A minibinder against a Bacillales PTS sugar transporter subunit IIA

The binder covers a surface of the PTS sugar transporter subunit IIA formed by helices and neighbouring loops. Aliphatic and aromatic side chains lie there among histidines, lysines and arginines.

Target sequence: MLPLSEEVIRLDADAESPIDAIRIAGNLLVQAGKVELAYVESMVQAFQELGAYFVIAPGIALPHSRPDETVKEVCLSLVRLNQPVVFGHPKNDPVQLVCAIAGVDKKAHIQMLRSLASILSDEAKLNEIMRATTADHVLSTMQHS

Starting binder, 63 residues: MNEYIELEFDGEIFYIEEDEGGFYYVRPEPDDNFILFSLYLEGDKTDEKIKKKAKKILEHILR

This is the structural model for those sequences.
């Protein structure tokens, strides 16, 4: 079961840039007390240095950074953008769904990414997430494996 | 038949597979649908350059 709750879901976000989108998704985790602000800045720095390596499927970005003491517990956020954002990925742009991910160690980090990618690769589940109007709809879709 | 480049990182093996035109997916398991991250290279696409870029990403996300 993914550690997702209403407080880390946002279905109506407007992002001005890929960095803004990363910060919107990461700041939900900060506000929930799950990561420190430095974790969000590490994700932004990773994007600036390495590019859109976390845009792993059409329209989907999974920003993340190394597990370290700035991650207080395994967590993720889910942000749907009102207008898609170009991250600079040659194949999977533009991005409309942004999920920031944080793991407390390498194993938890990879397992979280695997679990989320499995759900988002299910076309029916992805379509439900993209049309949802409430956080409860998203939670039901994500928890029904 | 899967053709991939193996990359050892911190005692673990990662698998790099070309999709198209300098675009690569990196997976922690062979024959798995899970993509950990992707990368793109323009120009000279030697195994050495591909591994170097993948290693830099792994260092940031796992180390």
């Amino acid at each position: 079961m993914l550690p997702l709750s209403e407080e880390v879901i946002r279905l109506d976000a407007d992002a001005e840039s890929p960095i803004d989108a990363i910060r919107i998704a990461g700041n939900l985790l900060v506000q929930a007390g799950k990561v420190e602000l430095a974790y969000v800045e590490s994700m932004v720095q990773a994007f600036q240095e390495l590019g859109a390596y976390f845009v792993i499927a059409p329209g989907i970005a999974l920003p993340h950074s190394r597990p370290d003491e700035t991650v207080k517990e395994v967590c993720l956020s889910l942000v749907r953008l009102n207008q898609p954002v170009v991250f600079g990925h040659p194949k999977n742009d533009p991005v409309q769904l942004v999920c920031a991910i944080a793991g407390v160690d390498k194993k938890a980090h990879i397992q979280m990414l695997r679990s989320l990618a499995s759900i988002l690769s299910d076309e029916a589940k992805l379509n439900e997430i993209m049309r949802a109007t409430t956080a409860d709809h998203v939670l039901s879709t994500m928890q029904h494996s | 038949m899967n053709e991939y480049i193996e990359l050892e990182f911190d005692g673990e093996i990662f698998y790099i597979e070309e999709d198209e035109g300098g675009f690569y997916y990196v997976r922690p398991e062979p024959d798995d649908n899970f993509i950990l991250f992707s990368l793109y290279l323009e120009g000279d696409k030697t195994d050495e350059k591909i591994k170097k870029k993948a290693k830099k990403i792994l260092e940031h996300i796992l180390r």

The structures are models, and every effect on binding described here comes from calculation rather than experiment. All mutations are in the binder, and each variant is built on, and compared with, the best design so far.

With p.Ser38Thr + p.Arg63Gln, predicted affinity is essentially unchanged. Threonine, in the binder's fourth strand, keeps serine's backbone hydrogen bond with target Tyr53 and its hydrogen bond to His89, so the extra methyl group seems tolerated. Loop position 63 only grazes target Arg66 in either form. The starting design stays.

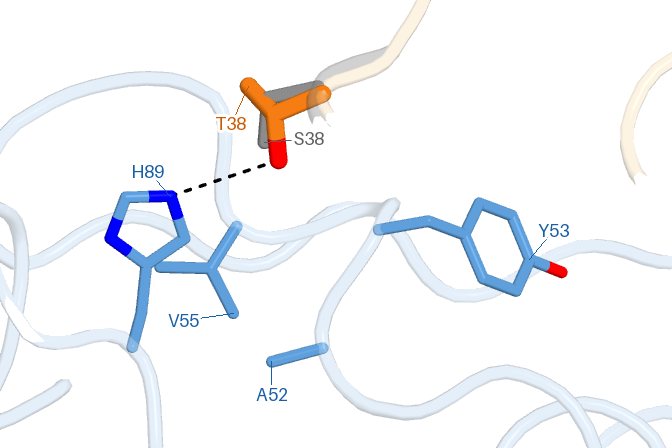
Mutation p.Ser38Thr beside target Ala52, Tyr53, Val55 and His89, with the old side chain gray, the new one orange and target residues blue. Here and below, any dashes link polar atoms that lie close in one sampled model; some don't hold up in repeat predictions, and the text doesn't count them.

The variant p.Leu36Phe + p.Ile57His + p.Glu59Arg is predicted to boost binding. In the fourth strand, Leu36 hardly reaches the target, whereas phenylalanine rests against its His64, His109, Ile110 and Leu113. In the binder's helix, position 57 still meets target Leu50 and Tyr53, position 59 keeps its backbone hydrogen bond to Arg66, and Lys56 gains a salt bridge with target Glu49. Better filling by the ring is a plausible cause, though it is not isolated. All three mutations are carried forward.

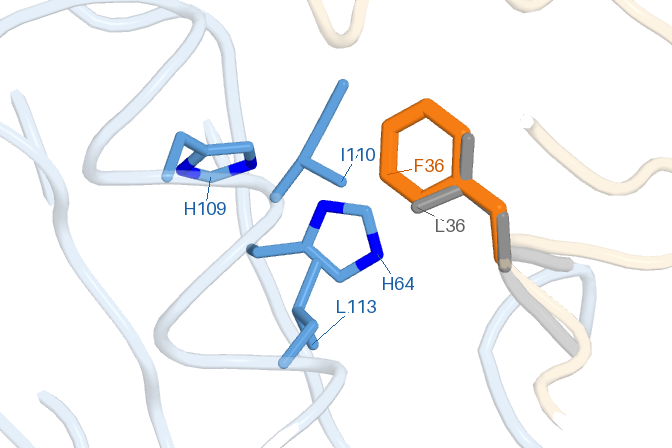
Mutation p.Leu36Phe among target His64, His109, Ile110 and Leu113.

For p.Phe34Met + p.Arg59Gln + p.Arg63Glu, predicted affinity decreases sharply. No reliable binding arrangement emerges, so the new contacts are unknown. The binder's loop residue Phe34 had lain against target Leu113, Arg114 and Ala117, and flexible methionine may replace a flat ring poorly. Removing both arginines also shifts the binder's charge.

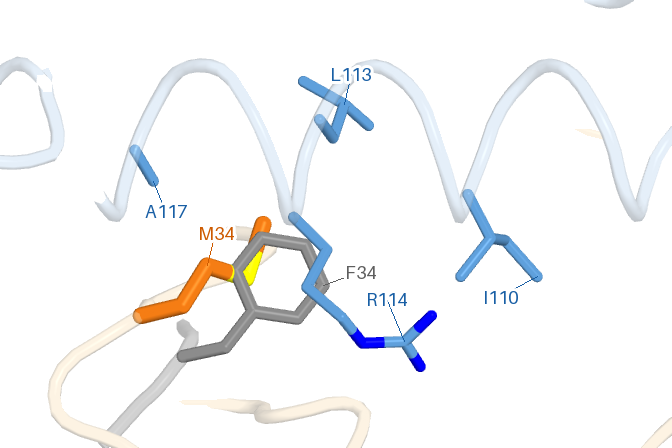
Mutation p.Phe34Met with target Ile110, Leu113, Arg114 and Ala117.

The predicted effect of p.Asp19Phe + p.Phe36Tyr is strongly negative, and the binder cannot be placed with confidence. Position 19, in its second strand, gives up the charge that paired with target Lys91. Tyrosine brings a hydroxyl toward target Ile110 and Leu113, where burial could be costly. Either change may be responsible.

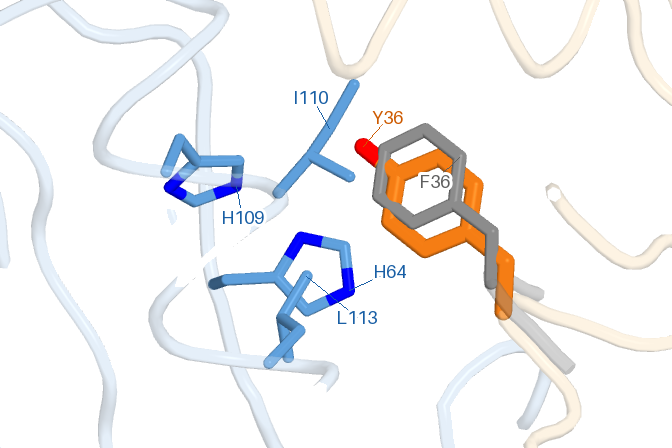
Mutation p.Phe36Tyr with target His64, His109, Ile110 and Leu113.

Combining p.Asp10Phe + p.Asp19Asn is predicted to diminish binding greatly. Neutral Asn19 only brushes target Lys91, and loop position 10, formerly at the fringe of target Lys106, has no consistent partner. The bridge from binder Lys56 to target Glu49 also goes. Removing acids near two target lysines probably weakens electrostatic attraction.

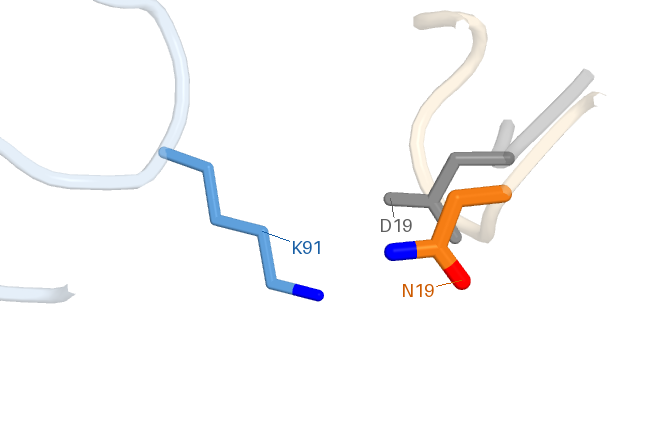
Mutation p.Asp19Asn near target Lys91.

With p.His60Leu + p.Ile61Tyr, predicted affinity decreases steeply, and the model settles on no dependable complex. In the binder's helix, His60 had contacted target Ala46, Glu49 and Leu50, with backbone hydrogen bonds to Ser65 and Arg66, while Ile61 sat against Tyr53 and His64. Tyrosine may be too bulky there, but the two effects cannot be separated.

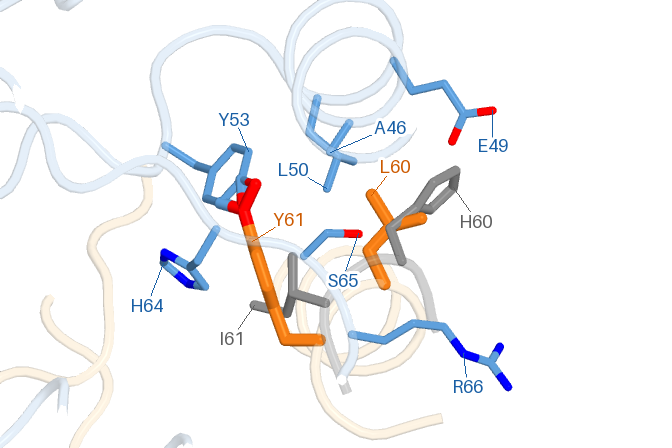
Mutations p.His60Leu + p.Ile61Tyr with target Ala46, Glu49, Leu50, Tyr53, His64, Ser65 and Arg66.

For p.Phe23Gln + p.Glu29Asp, the predicted effect is positive. Phe23, in the third strand, had leaned on target His89 and Pro90. Glutamine keeps the proline contact and hydrogen-bonds to the histidine, so this loop seems not to need an aromatic partner. Binder loop position 29 remains marginal to target Arg114. Both mutations join the best design so far.

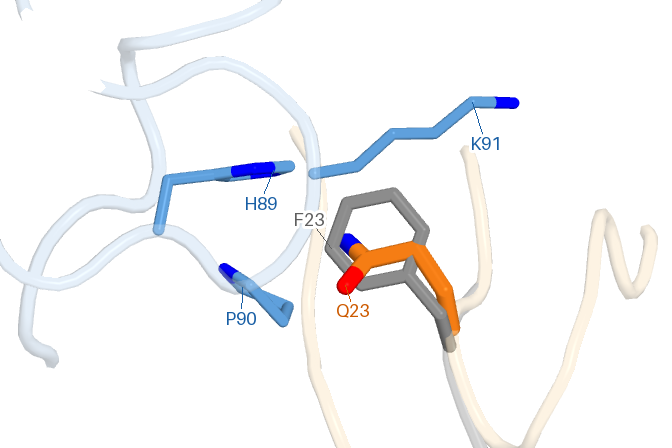
Mutation p.Phe23Gln beside target His89, Pro90 and Lys91.

The variant p.Glu12Asp + p.Phe14Tyr + p.Ser38Thr leaves predicted affinity about level and is not kept. Asp12, in the second strand, gains a salt bridge with target Lys106 while binder Asp10 loses the one it had by now formed, an apparently even exchange. Tyr14, like phenylalanine, only skims target Ile110, and Thr38 again preserves serine's hydrogen bonds.

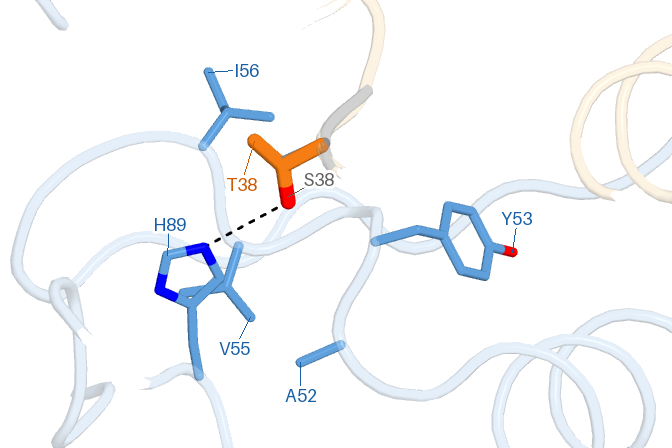
Mutation p.Ser38Thr with target Ala52, Tyr53, Val55, Ile56 and His89.

Introducing p.Asp32Glu + p.Leu62Val is predicted to diminish binding. Loop position 32 retains its salt bridge with target Arg114, but the shorter valine in the helix touches Lys106 without reaching Ile110. Binder Phe36 also loses target His109, and Asp10 its bridge to Lys106. Looser packing in this corner is the likelier explanation.

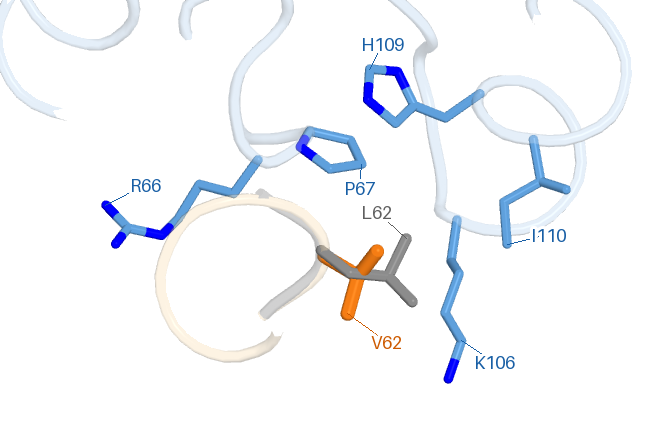
Mutation p.Leu62Val with target Arg66, Pro67, Lys106, His109 and Ile110.

With p.Asp19Pro + p.Ile61Leu + p.Arg63Asn, predicted affinity decreases. Proline forfeits the salt bridge with target Lys91 and may strain the strand. Leu61 still meets target Tyr53 and His64, and position 63 stays peripheral, but binder Arg59 loses its backbone hydrogen bond to Arg66. Either lost interaction could contribute.

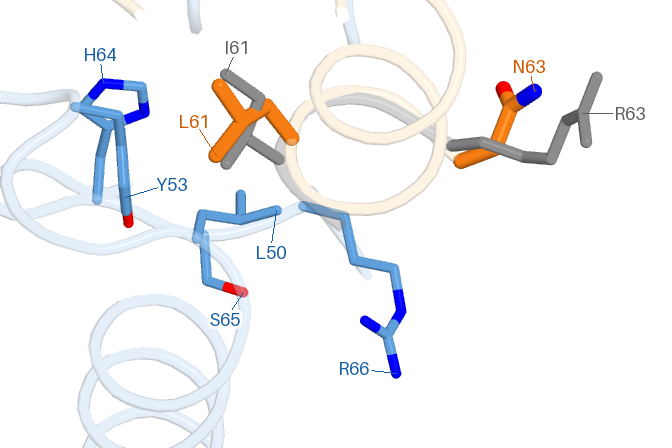
Mutations p.Ile61Leu + p.Arg63Asn with target Leu50, Tyr53, His64, Ser65 and Arg66.

For p.Gln23Leu + p.His60Ile, predicted affinity increases. Leu23 trades the hydrogen bond to target His89 for nonpolar contact with His89, Pro90 and Lys91. Ile60 adds target Ala46 to the contacts histidine made with Glu49 and Leu50, and keeps a backbone hydrogen bond to Arg66, though not to Ser65. Both sites appear to welcome aliphatic groups, which casts more suspicion on Tyr61 in the earlier Leu60 variant. Both mutations are carried forward.

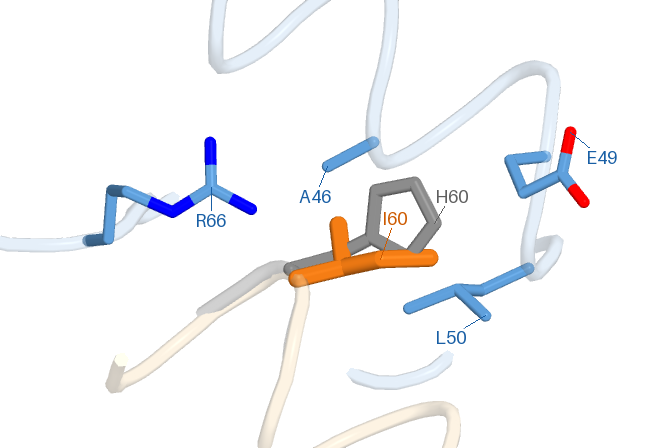
Mutation p.His60Ile with target Ala46, Glu49, Leu50 and Arg66.

The pair p.Ile35Val + p.Phe37Asn is predicted to diminish binding markedly. Loop residue 35 still touches target Ile56, and strand residue 37 still touches Tyr53, but both offer less nonpolar surface. Binder His57 loses Tyr53 and Leu23 loses Pro90, suggesting that the smaller side chains unsettle the surrounding fit.

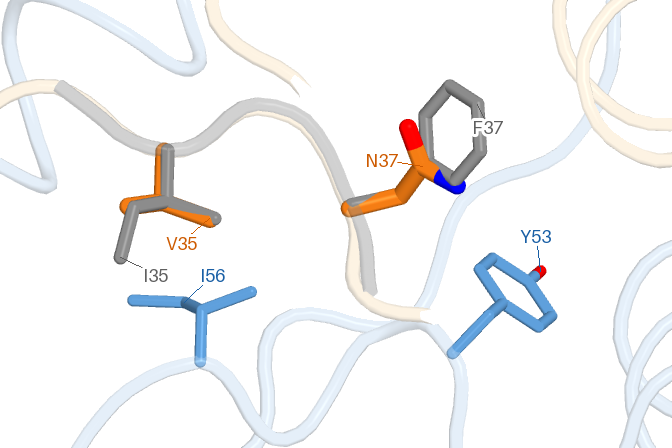
Mutations p.Ile35Val + p.Phe37Asn beside target Tyr53 and Ile56.

With p.Phe36Asp + p.Lys56His, the predicted effect is negative and large. Asp36 hydrogen-bonds to target His64 and touches Leu113 but abandons His109 and Ile110. His56 loses the salt bridge to target Glu49 and most contact with Leu50. A new bridge from binder Asp29 to target Arg114 does not compensate. Placing a charge in a largely nonpolar site is probably expensive.

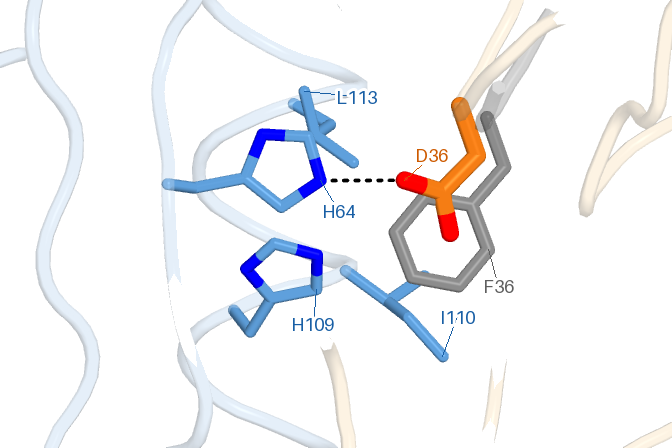
Mutation p.Phe36Asp among target His64, His109, Ile110 and Leu113.

Predicted affinity decreases with p.Leu23Glu + p.Tyr25Ile. Glu23 hydrogen-bonds to target His89 and pairs with Lys91, but gives up leucine's packing. Ile25, in the same strand, loses tyrosine's faint contact with that loop, and binder Ser38 no longer bonds to His89. The new polar contacts may not repay these losses and the cost of shedding water.

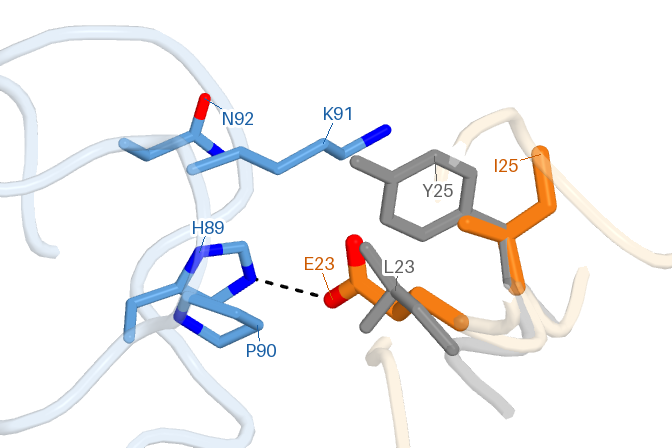
Mutations p.Leu23Glu + p.Tyr25Ile near target His89, Pro90, Lys91 and Asn92.

The variant p.Phe34Gln + p.Phe37Tyr + p.Leu62Glu is predicted to diminish binding severely and yields no trustworthy complex. Each change adds polarity at a nonpolar contact: position 34 at target Leu113 and Ala117, 37 at Tyr53, and 62 at Ile110. That plausibly explains the loss without singling out one position.

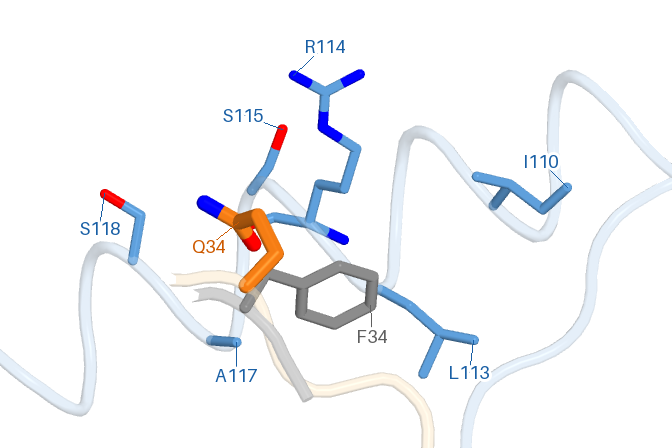
Mutation p.Phe34Gln with target Ile110, Leu113, Arg114, Ser115, Ala117 and Ser118.

For p.Asp19Trp + p.Tyr40Gln, the predicted effect is neutral, and neither is retained. Trp19 scarcely meets target Lys91, but binder Glu20 takes over the salt bridge. Gln40, in the fourth strand, makes fuller contact with target Pro90 than tyrosine did. Asp19 is thus replaceable, perhaps provided another acid serves the lysine.

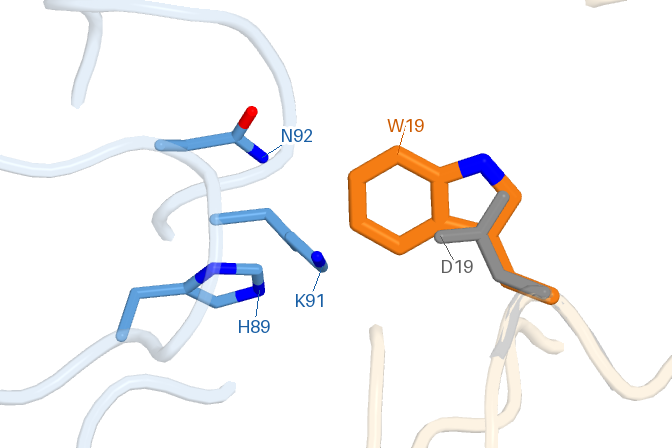
Mutation p.Asp19Trp near target His89, Lys91 and Asn92.

With p.Glu20Asp + p.Ile61Leu + p.Leu62Tyr, the predicted effect is negative. The shorter Asp20 loses a slight contact with target Lys91. Leu61 gains target Leu50 but drops isoleucine's backbone hydrogen bond with Arg66, while Tyr62 keeps Lys106 and Ile110 and adds a backbone hydrogen bond to the lysine. Binder Phe36 loses His109 and His57 loses Tyr53, hinting that the altered helix sits less well.

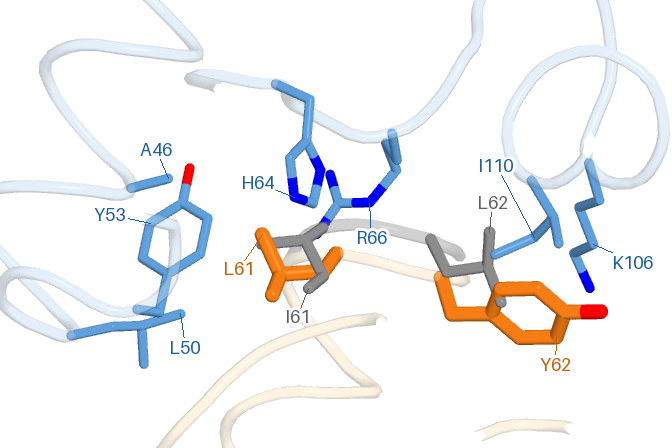
Mutations p.Ile61Leu + p.Leu62Tyr with target Ala46, Leu50, Tyr53, His64, Arg66, Lys106 and Ile110.

Predicted affinity holds roughly steady with p.Asp19Glu + p.Ile35Lys. Glutamate preserves the salt bridge with target Lys91, and Lys35 still lies against target Ile56, presumably through its hydrocarbon stem. Binder Tyr25 gains contact with Ile56 and a hydrogen bond to Asn92, without evident net benefit. Neither mutation is adopted.

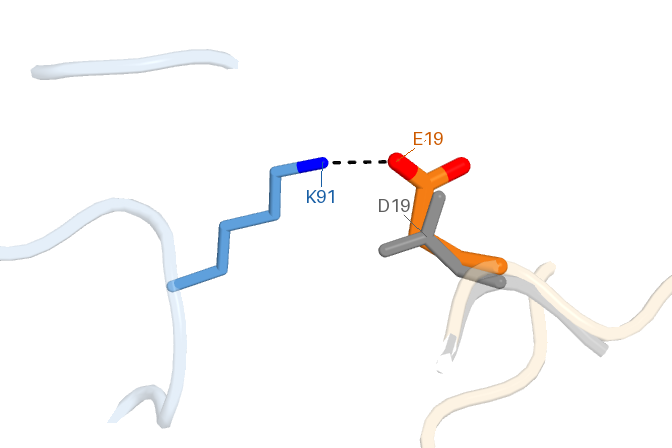
Mutation p.Asp19Glu beside target Lys91.

The best design overall carries p.Phe23Leu + p.Glu29Asp + p.Leu36Phe + p.Ile57His + p.Glu59Arg + p.His60Ile. Its predicted affinity is far above that of the start, and its interface is modelled with confidence.

Final binder: MNEYIELEFDGEIFYIEEDEGGLYYVRPDPDDNFIFFSLYLEGDKTDEKIKKKAKKHLRIILR

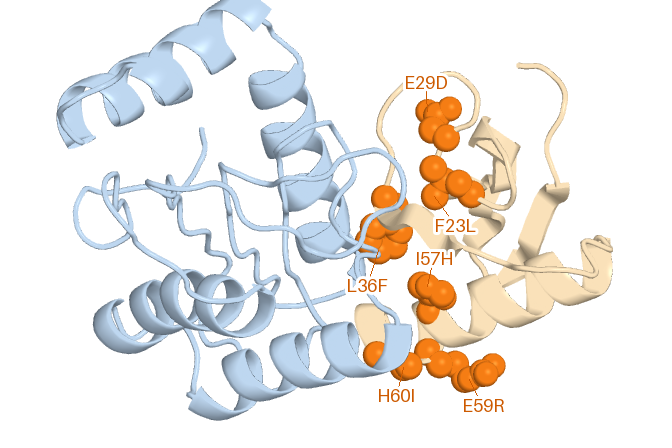
The whole final complex, with the target pale blue, the binder pale orange and side chains that differ from the start as orange spheres.

The predictions favor a nonpolar centre, although every variant combined mutations and individual preferences remain inferences. Binder Phe36 fills the site at target His64, His109, Ile110 and Leu113, Phe34 covers Leu113 and Ala117, and Phe37 meets Tyr53. Aliphatic residues suit the flanks: binder Leu23 against target His89 and Pro90, Ile60 against Ala46 and Leu50, Ile61 against Tyr53 and His64, and Leu62 reaching Ile110.

Around this centre, the models favor serine or threonine at binder position 38 for hydrogen bonds to target Tyr53 and His89, and a helix whose backbone engages Arg66. They also favor acids facing target Lys91, Lys106 and Arg114, with some freedom in which residue supplies the charge, and a lysine facing Glu49. They argue against smaller or more polar replacements for the three central phenylalanines, reshaping positions 61 and 62, leaving Lys91 without an acidic partner, and exchanging close packing for an extra polar contact.